The target is DNA polymerase III subunit chi from Methylicorpusculum.

Target sequence: MAGVSFYILEQETEQEKYIFACKLIEKAYRQGQFSFVLTKDDRQSQIMDDLLWSFRPGSFIPHDKMPATAKANTPRVLIGKAPPTDDQQTLLVNLSENCPDMDSQNARIIEIIENDETAKAVGRARYKQYQSAGFSIETHRL

Starting binder sequence: SREAQRRGLREVERLIRLFPEGQQAALRENVAELPDLSLDEKIALLEHQAARFEAKVERRLAEVRAQ

Predicted complex (target, then binder):
Amino acid sequence: MAGVSFYILEQETEQEKYIFACKLIEKAYRQGQFSFVLTKDDRQSQIMDDLLWSFRPGSFIPHDKMPATAKANTPRVLIGKAPPTDDQQTLLVNLSENCPDMDSQNARIIEIIENDETAKAVGRARYKQYQSAGFSIETHRL
Amino acid sequence: SREAQRRGLREVERLIRLFPEGQQAALRENVAELPDLSLDEKIALLEHQAARFEAKVERRLAEVRAQ
């Protein structure tokens, strides 16, 4: 069953959204989960790549941008503009402009909504899209 | 206590030392200490991450020099 978790932040900025994404990724990494950061463009990918190196001083989370190298050295955190096509259990952190097309029962989509009126309007539209598509939706107000 | 395991553990430690001293504790926690990675997987991951970190440092140095 495809599932979506919405995280509604108190903070208003995109930077705080990205920091929160890094914290979720770190938690998933420590649990042995594969995480994919779905981005809208190469600029957003570079921002997330840099932030994962530095978002918390005592943190070091192995990660890479797509296309990745050989599987023997592929980290469990990847960043790219197109969702992964394999059937690994994946935390899919959606920072892109659209709802991803999920065809795997092994993934959970993460939507992070900052406390900005434009962002909240986009979030409501995405919620309706996921609901219409039959996703199981959880909502977490922070 | 096989010799191959000892060689692998020494290689993991060597690779961790390529990173800044302030990062090494986090590396040990996040990569070397995790029981679900084989020694070969740890080595490959650390080699890849070290190369990426070095490229990031070189990019930032180039940006500073261009100012």
């Amino acid at each position: 069953m495809a599932g979506v978790s919405f995280y509604i932040l108190e903070q208003e900025t995109e930077q705080e959204k990205y920091i929160f994404a890094c914290k979720l990724i770190e938690k998933a990494y420590r649990q042995g989960q594969f995480s994919f950061v779905l981005t809208k463009d190469d600029r957003q990918s570079q921002i997330m790549d840099d932030l994962l190196w530095s978002f918390r001083p005592g943190s070091f989370i192995p990660h890479d941008k797509m296309p990745a190298t050989a599987k023997a050295n592929t980290p469990r955190v990847l960043i790219g503009k197109a969702p992964p096509t394999d059937d690994q259990q994946t935390l899919l952190v959606n920072l892109s402009e659209n709802c991803p097309d999920m065809d795997s029962q092994n993934a959970r989509i993460i939507e992070i909504i900052e406390n900005d009126e434009t962002a909240k309007a986009v979030g409501r539209a995405r919620y309706k899209q996921y609901q219409s598509a039959g996703f199981s939706i959880e909502t977490h107000r922070l | 206590s096989r010799e191959a395991q000892r060689r692998g553990l020494r290689e993991v430690e060597r690779l961790i030392r390529l990173f800044p001293e302030g990062q090494q504790a986090a590396l040990r926690e996040n990569v070397a200490e995790l029981p679900d990675l084989s020694l070969d997987e740890k080595i490959a991951l650390l080699e890849h991450q070290a190369a990426r970190f070095e490229a990031k440092v070189e990019r930032r140095l180039a940006e500073v020099r261009a100012q």

All structures and outcomes here are computed, and none has been measured in an experiment.

Does a binder carrying L27→Y, L34→F, L45→E and R52→Q hold the target more or less avidly than the starting design, our first baseline?

Prediction: Far less avidly. The candidate cannot be placed reliably, so only the old contacts offer clues. On helix 3, glutamine gives up the charge that pairs binder R52 with target D49 and D64, while E45 puts a charge where leucine meets target P62 and P75. Either could be costly.

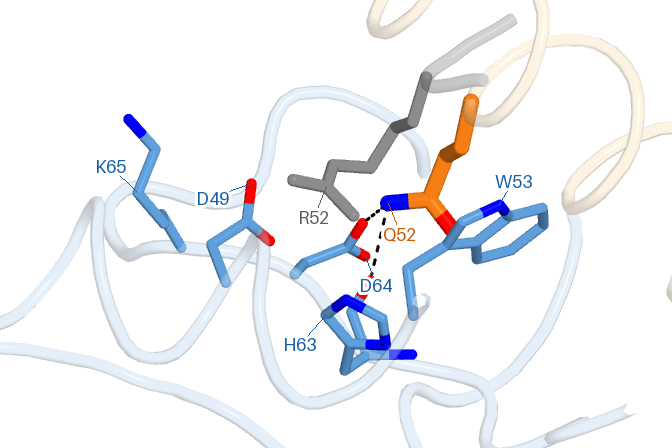
R52→Q near target D49, W53 and D64, with the old side chain gray, the new one orange and target residues blue. Here and below, any dashes link polar atoms that lie close in one sampled model; the description keeps to bonds found in a majority of the models.

Would the binder bind better or worse after Q23→T, L27→I, L37→D and K56→F?

Prediction: Much better, and this candidate becomes the baseline. Binder T23, I27 and L46 rest against target F60. Binder D37 hydrogen-bonds to target N73, though binder D36 loses its salt bridge to target R76. Like the lysine before it, F56 meets target D50 and W53, but its ring plausibly suits tryptophan better. No substitution can be credited alone.

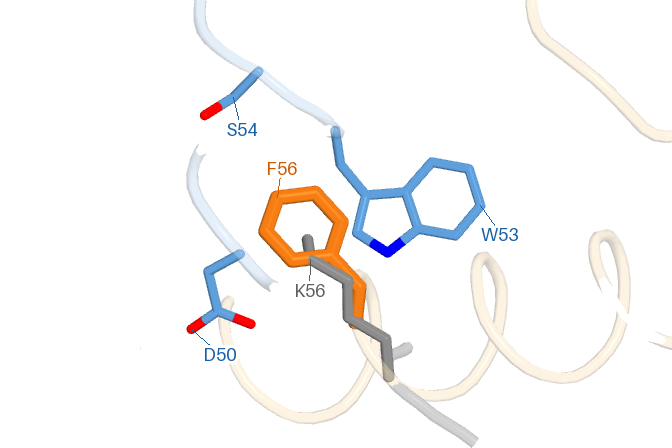
K56→F beside target D50, W53 and S54.

What's the verdict on E41→N, F53→I, F56→H and R59→K?

Prediction: Unfavourable, with weaker binding. Binder I53 and H56 still reach target W53, and H56 adds a hydrogen bond to target D50, but both offer less nonpolar surface than phenylalanine. Binder K59 keeps the salt bridge to target D50 while losing target D49 and Q46. Thinner packing may outweigh the new bond.

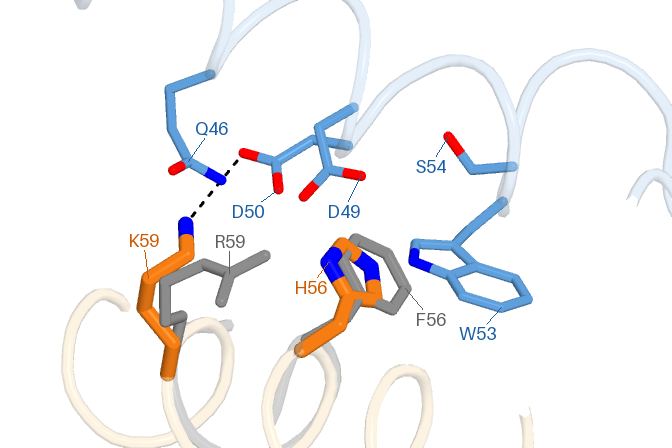
F56→H and R59→K with target Q46, D49, D50 and W53.

What is the expected binding outcome of A26→K, E41→S, L46→I and R52→K?

Prediction: Probably greatly diminished binding. Binder K26, on helix 2, brings a positive charge close to target R30, and binder I46 loses hold of target F60. K52 preserves the salt bridges but not arginine's hydrogen bond to the backbone of target H63, which suggests that charge is only part of this position's job.

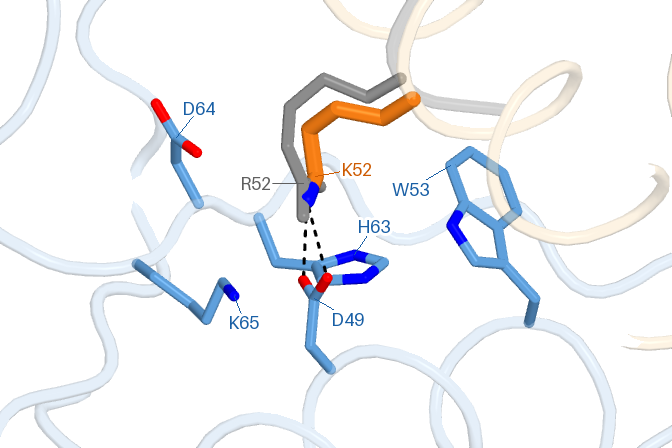
R52→K among target D49, H63 and D64.

Do I27→K, Q49→E, F56→I and R59→A strengthen the binder's hold on the target?

Prediction: No, binding gets much weaker, and no dependable binding arrangement emerges. In the baseline, binder Q49 nestles among target W53, F60 and P62 and hydrogen-bonds to the backbone of target H63. Glutamate lacks that amide donor. Both it and binder K27 would also bring charge to a largely nonpolar patch.

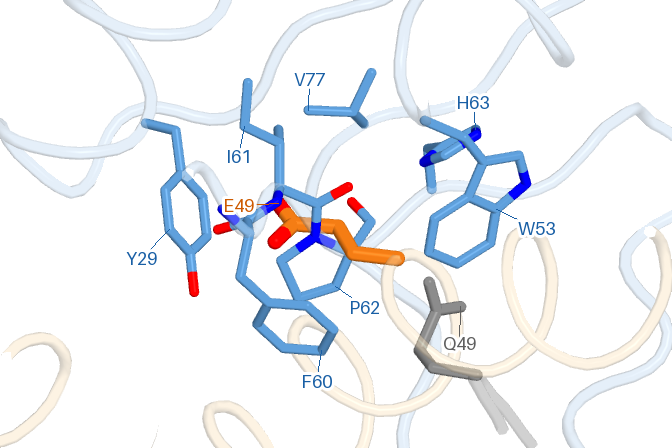
Q49→E near target W53, F60, P62 and H63, with the candidate overlaid on the baseline's pose.

In which direction do F19→M, L46→V, R52→I and F56→L push binding?

Prediction: Steeply downward, with the binder's position left uncertain. Isoleucine cannot reproduce any of the polar bonds of binder R52. The other substitutions stay hydrophobic but shrink or reshape side chains lying against target F60 and W53, so the fit may suffer too.

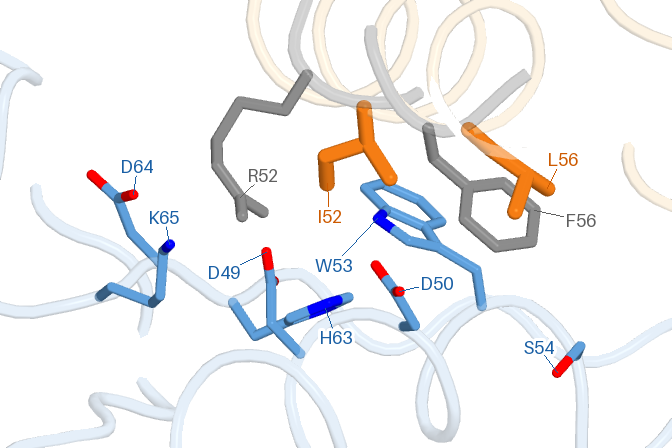
R52→I and F56→L near target D49, W53 and D64, with the candidate superimposed on the baseline's pose.

Does a candidate with L45→V, L46→Q, R52→K and R59→K bind more or less avidly than the baseline?

Prediction: Far less avidly, and the model settles on no trustworthy complex. Valine shortens the binder's reach toward target P62 and P75, and glutamine puts a polar group by target F60. The lysines retain charge but lack arginine's broad hydrogen-bonding tip. These modest changes may add up.

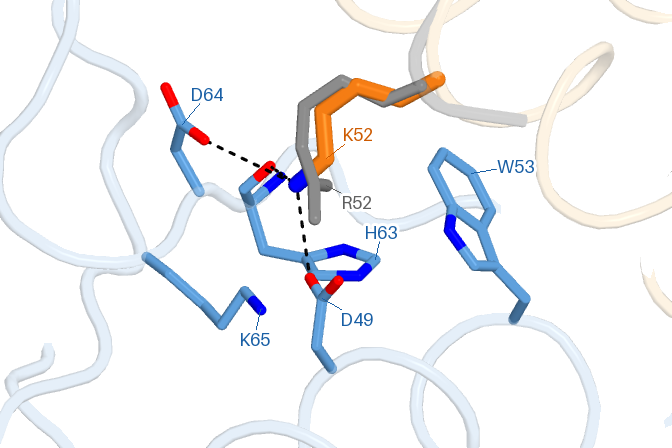
R52→K alongside target D49, W53 and D64.

Would binding be better or worse after Q49→L, F53→T, F56→V and R60→E?

Prediction: Much worse, apparently, with no reliable placement on the target. Binder Q49, F53 and F56 all lean on target W53 in the baseline. Swapping both rings for small branched side chains probably leaves the tryptophan poorly covered, and leucine cannot make glutamine's hydrogen bond.

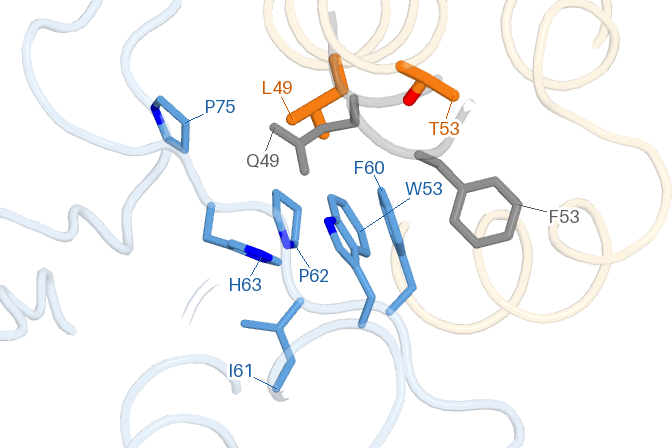
Q49→L and F53→T near target W53, F60, P62 and H63.

What's the verdict on F19→V, H48→Q, F53→Y and R60→K?

Prediction: Strongly unfavourable, with much weaker binding. Binder V19, in a loop, falls away from target F60. Binder Q48 only grazes target D64 and T69, to which histidine hydrogen-bonds. Y53 stays on target W53 and binder K60 gains a salt bridge to target D50, apparently too little to compensate.

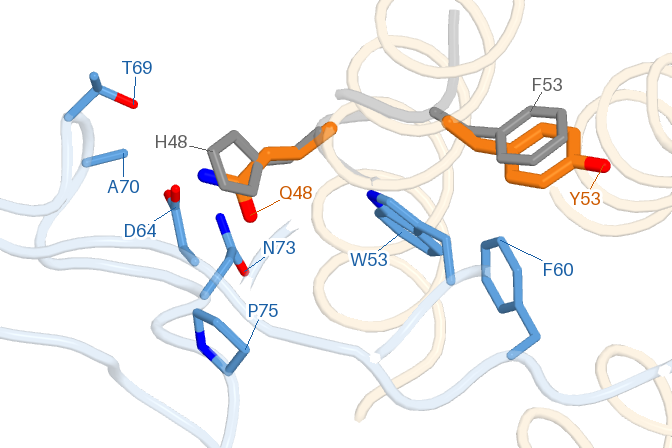
H48→Q and F53→Y with target W53, D64, T69 and A70.

What binding outcome is expected from P20→V, D37→E, K42→Y and A50→R?

Prediction: Probably unchanged binding, and the baseline stays. None of the new side chains engages the target steadily, so the hydrogen bond from binder D37 to target N73 looks dispensable. Binder L15 and L18 pick up target P57, perhaps offsetting the loss of target F60 by binder I27 and Q49.

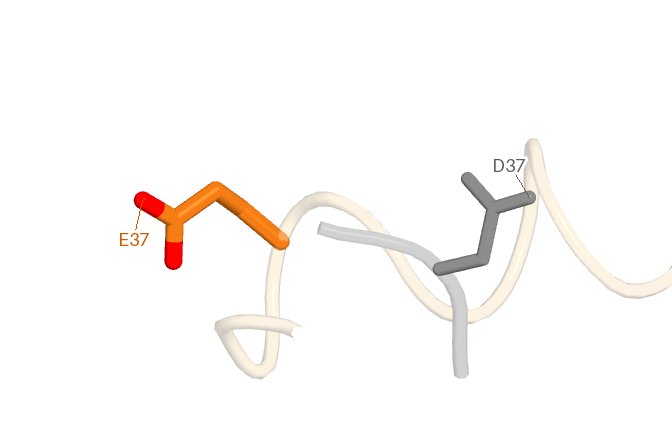
D37→E, with the baseline binder laid onto the candidate's pose and no target residue near enough to draw.

Do L18→E, T23→Q, Q49→F and F56→Y tighten the binder's grip?

Prediction: No, it gets much weaker. Binder F49 spreads over target W53, F60, I61 and P62 but forfeits the hydrogen bond to the backbone of target H63. Binder residues 19 and 23 also let go of target F60, while Y56 keeps phenylalanine's partners. Extra nonpolar contact may be a poor trade for a well-placed amide.

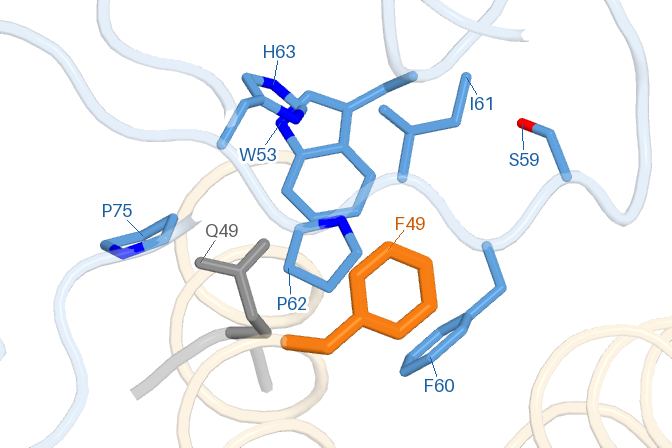
Q49→F among target W53, F60, I61, P62 and H63.

In which direction do V31→L, E41→M, F53→L and R59→D move binding?

Prediction: Nowhere; it stays about level, and the baseline is kept. Binder D59 abandons the salt bridges to target D49 and D50, so these seem nonessential. Leucine 53 maintains contact with target W53. Gains elsewhere could mask a cost, as binder M41 settles against target N73 and binder N30 hydrogen-bonds to target Y29.

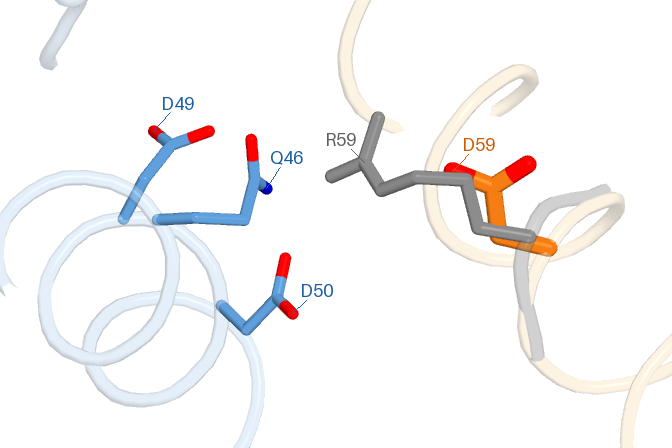
R59→D with target Q46, D49 and D50.

With I27→Y, D37→L, K42→R and R52→K, does the binder attach more or less avidly?

Prediction: Far less avidly. Binder Y27 gains a hydrogen bond to the backbone of target S59, but binder T23 shifts from target F60 to G58, and L37 cannot hydrogen-bond to target N73. K52 again keeps its salt bridges and misses the backbone of target H63, a recurring suspect.

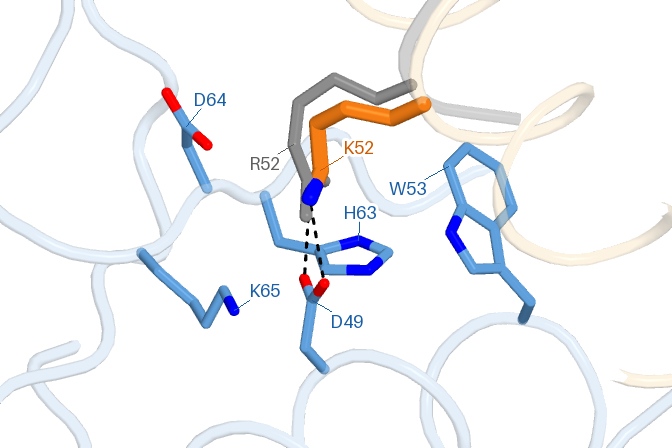
R52→K next to target D49, W53, H63 and D64.

Would the binder do better or worse with I27→L, N30→D, H48→M and R52→P?

Prediction: Much worse, apparently, and its placement is unresolved. Methionine and proline remove the polar groups with which binder H48 and R52 grip the target loop around D64. Proline is also likely to distort helix 3, which carries most of the interface.

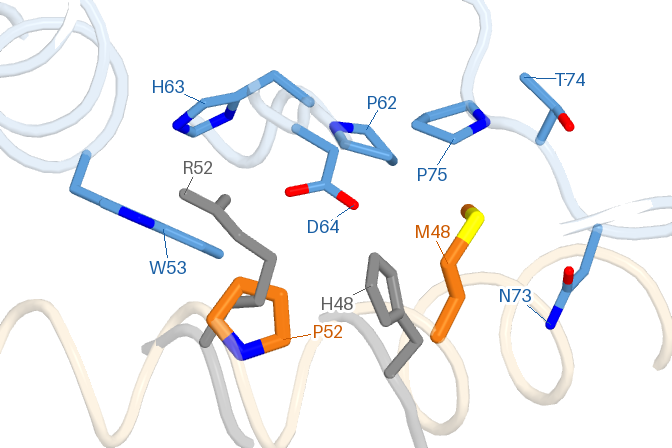
H48→M and R52→P near target W53, H63 and D64.

What's the verdict on L18→G, T23→Q, S38→G and K42→Y?

Prediction: Favourable: binding improves, and this candidate is the new baseline. The contacts do little to explain it. Neither glycine engages the target, binder Q23 and Y42 only brush target F60, and binder R52 gains contact with target W53. T23→Q and K42→Y have each appeared without a gain, so an indirect effect of the glycines is possible but unproven.

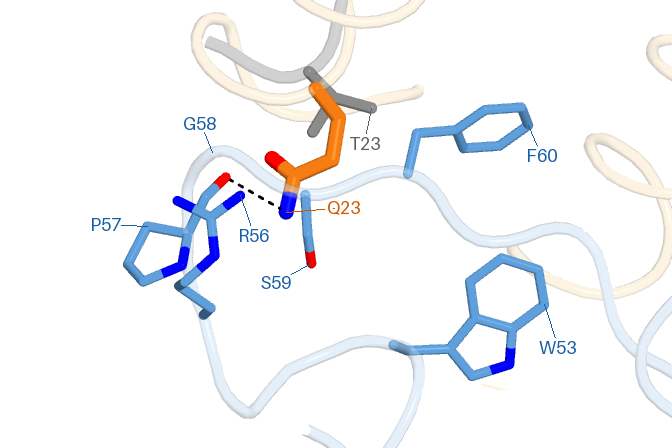
T23→Q by target W53, P57, S59 and F60.

What is the expected effect on binding of G18→L, I27→L, D37→L and F56→K?

Prediction: Probably greatly diminished binding. Each substitution restores a starting residue. Binder L27 still meets target F60, K56 still meets target D50 and W53, and positions 18 and 37 have no steady partner before or after. Binder R52 slips off target W53. The result fits a preference for phenylalanine at 56 without isolating it.

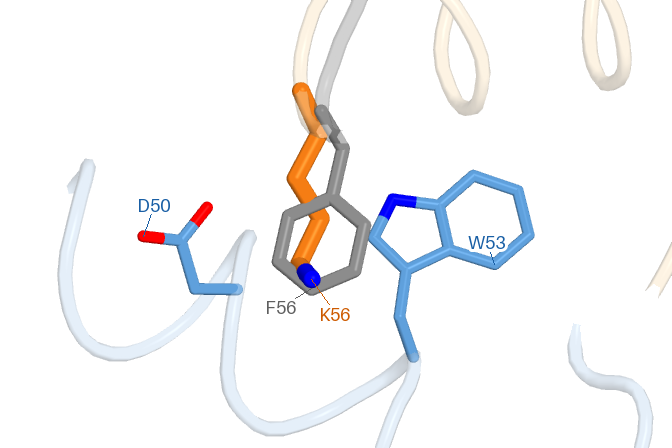
F56→K beside target D50 and W53.

Do Q23→F, A26→S, H48→N and Q49→I strengthen the hold on the target?

Prediction: No, binding gets much weaker. Binder F23 gains broad contact, including target W53 and F60, and S26 hydrogen-bonds to the backbone of target G58. However, binder N48 loses the hydrogen bonds to target D64 and T69, and I49 loses the one to target H63. The bonds from helix 3 appear to matter more.

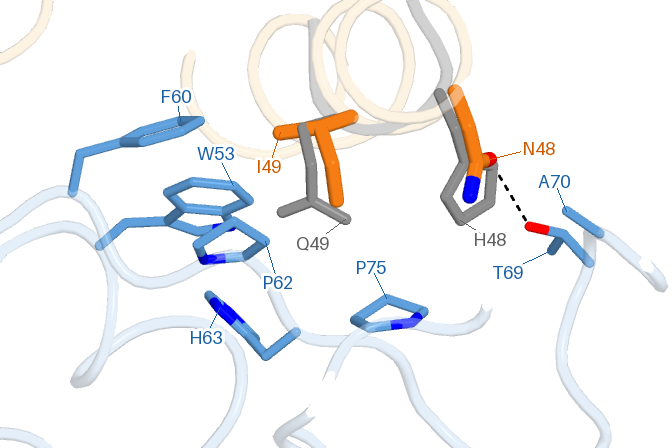
Q49→I and H48→N with target W53, P62, H63 and T69.

Which way do E41→D, Y42→F, R52→K and F53→M push binding?

Prediction: Downward. Binder F42 sits more firmly against target F60, and M53 stays on target W53. Binder K52 once more pairs with target D49 and D64 without bonding to the backbone of target H63. That omission may contribute, as may trading a rigid ring for flexible methionine.

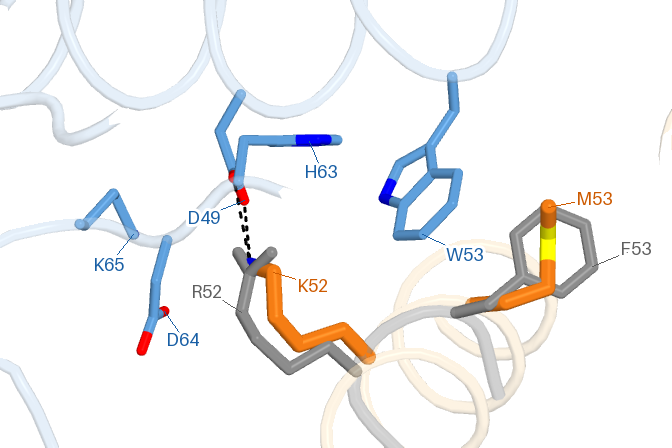
R52→K and F53→M with target D49, W53, H63 and D64.

Does a candidate with F19→K, L45→F, R52→K and F56→Y bind more or less avidly than the baseline?

Prediction: Far less avidly, with no convincing bound structure. Binder K19 replaces a ring that touches target F60 with a charged chain, and F45 may be too bulky beside target P62 and P75. Every candidate with lysine at 52 fares worse, though always alongside other substitutions.

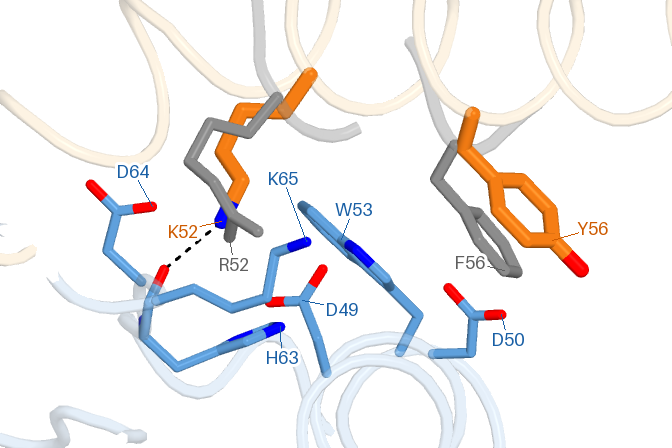
R52→K and F56→Y near target D49, D50, W53 and D64.

The best design overall carries L27→I, L37→D and K56→F, followed by L18→G, S38→G and K42→Y, with position 23 back at glutamine. It is predicted to bind far better than the start, through a confidently modelled interface.

Final binder sequence: SREAQRRGLREVERLIRGFPEGQQAAIRENVAELPDDGLDEYIALLEHQAARFEAFVERRLAEVRAQ

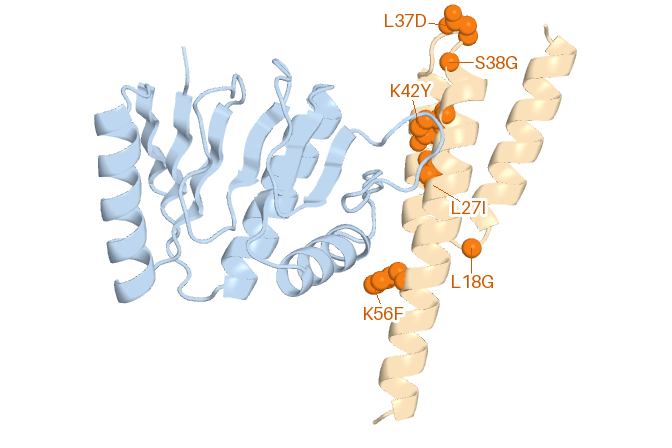
The final complex, with the target pale blue, the binder pale orange and side chains that differ from the start as orange spheres.

The predictions favor a polar core on helix 3, though all the evidence comes from grouped substitutions. Binder H48 hydrogen-bonds to target D64 and T69, binder Q49 and R52 bond to the backbone of target H63, and R52 also pairs with target D49 and D64. Every candidate altering one of them fares worse.

Around that core, the predictions favor nonpolar cover: binder F56 and a sizeable hydrophobic residue at 53 for target W53, binder F19, I27 and L46 for target F60, and binder L45 for target P62 and P75. The salt bridge from binder R59 appears optional. They argue against lysine at 52, proline within helix 3, positive charge near target R30, charged side chains on the nonpolar patch, and trading the core's hydrogen bonds for extra packing.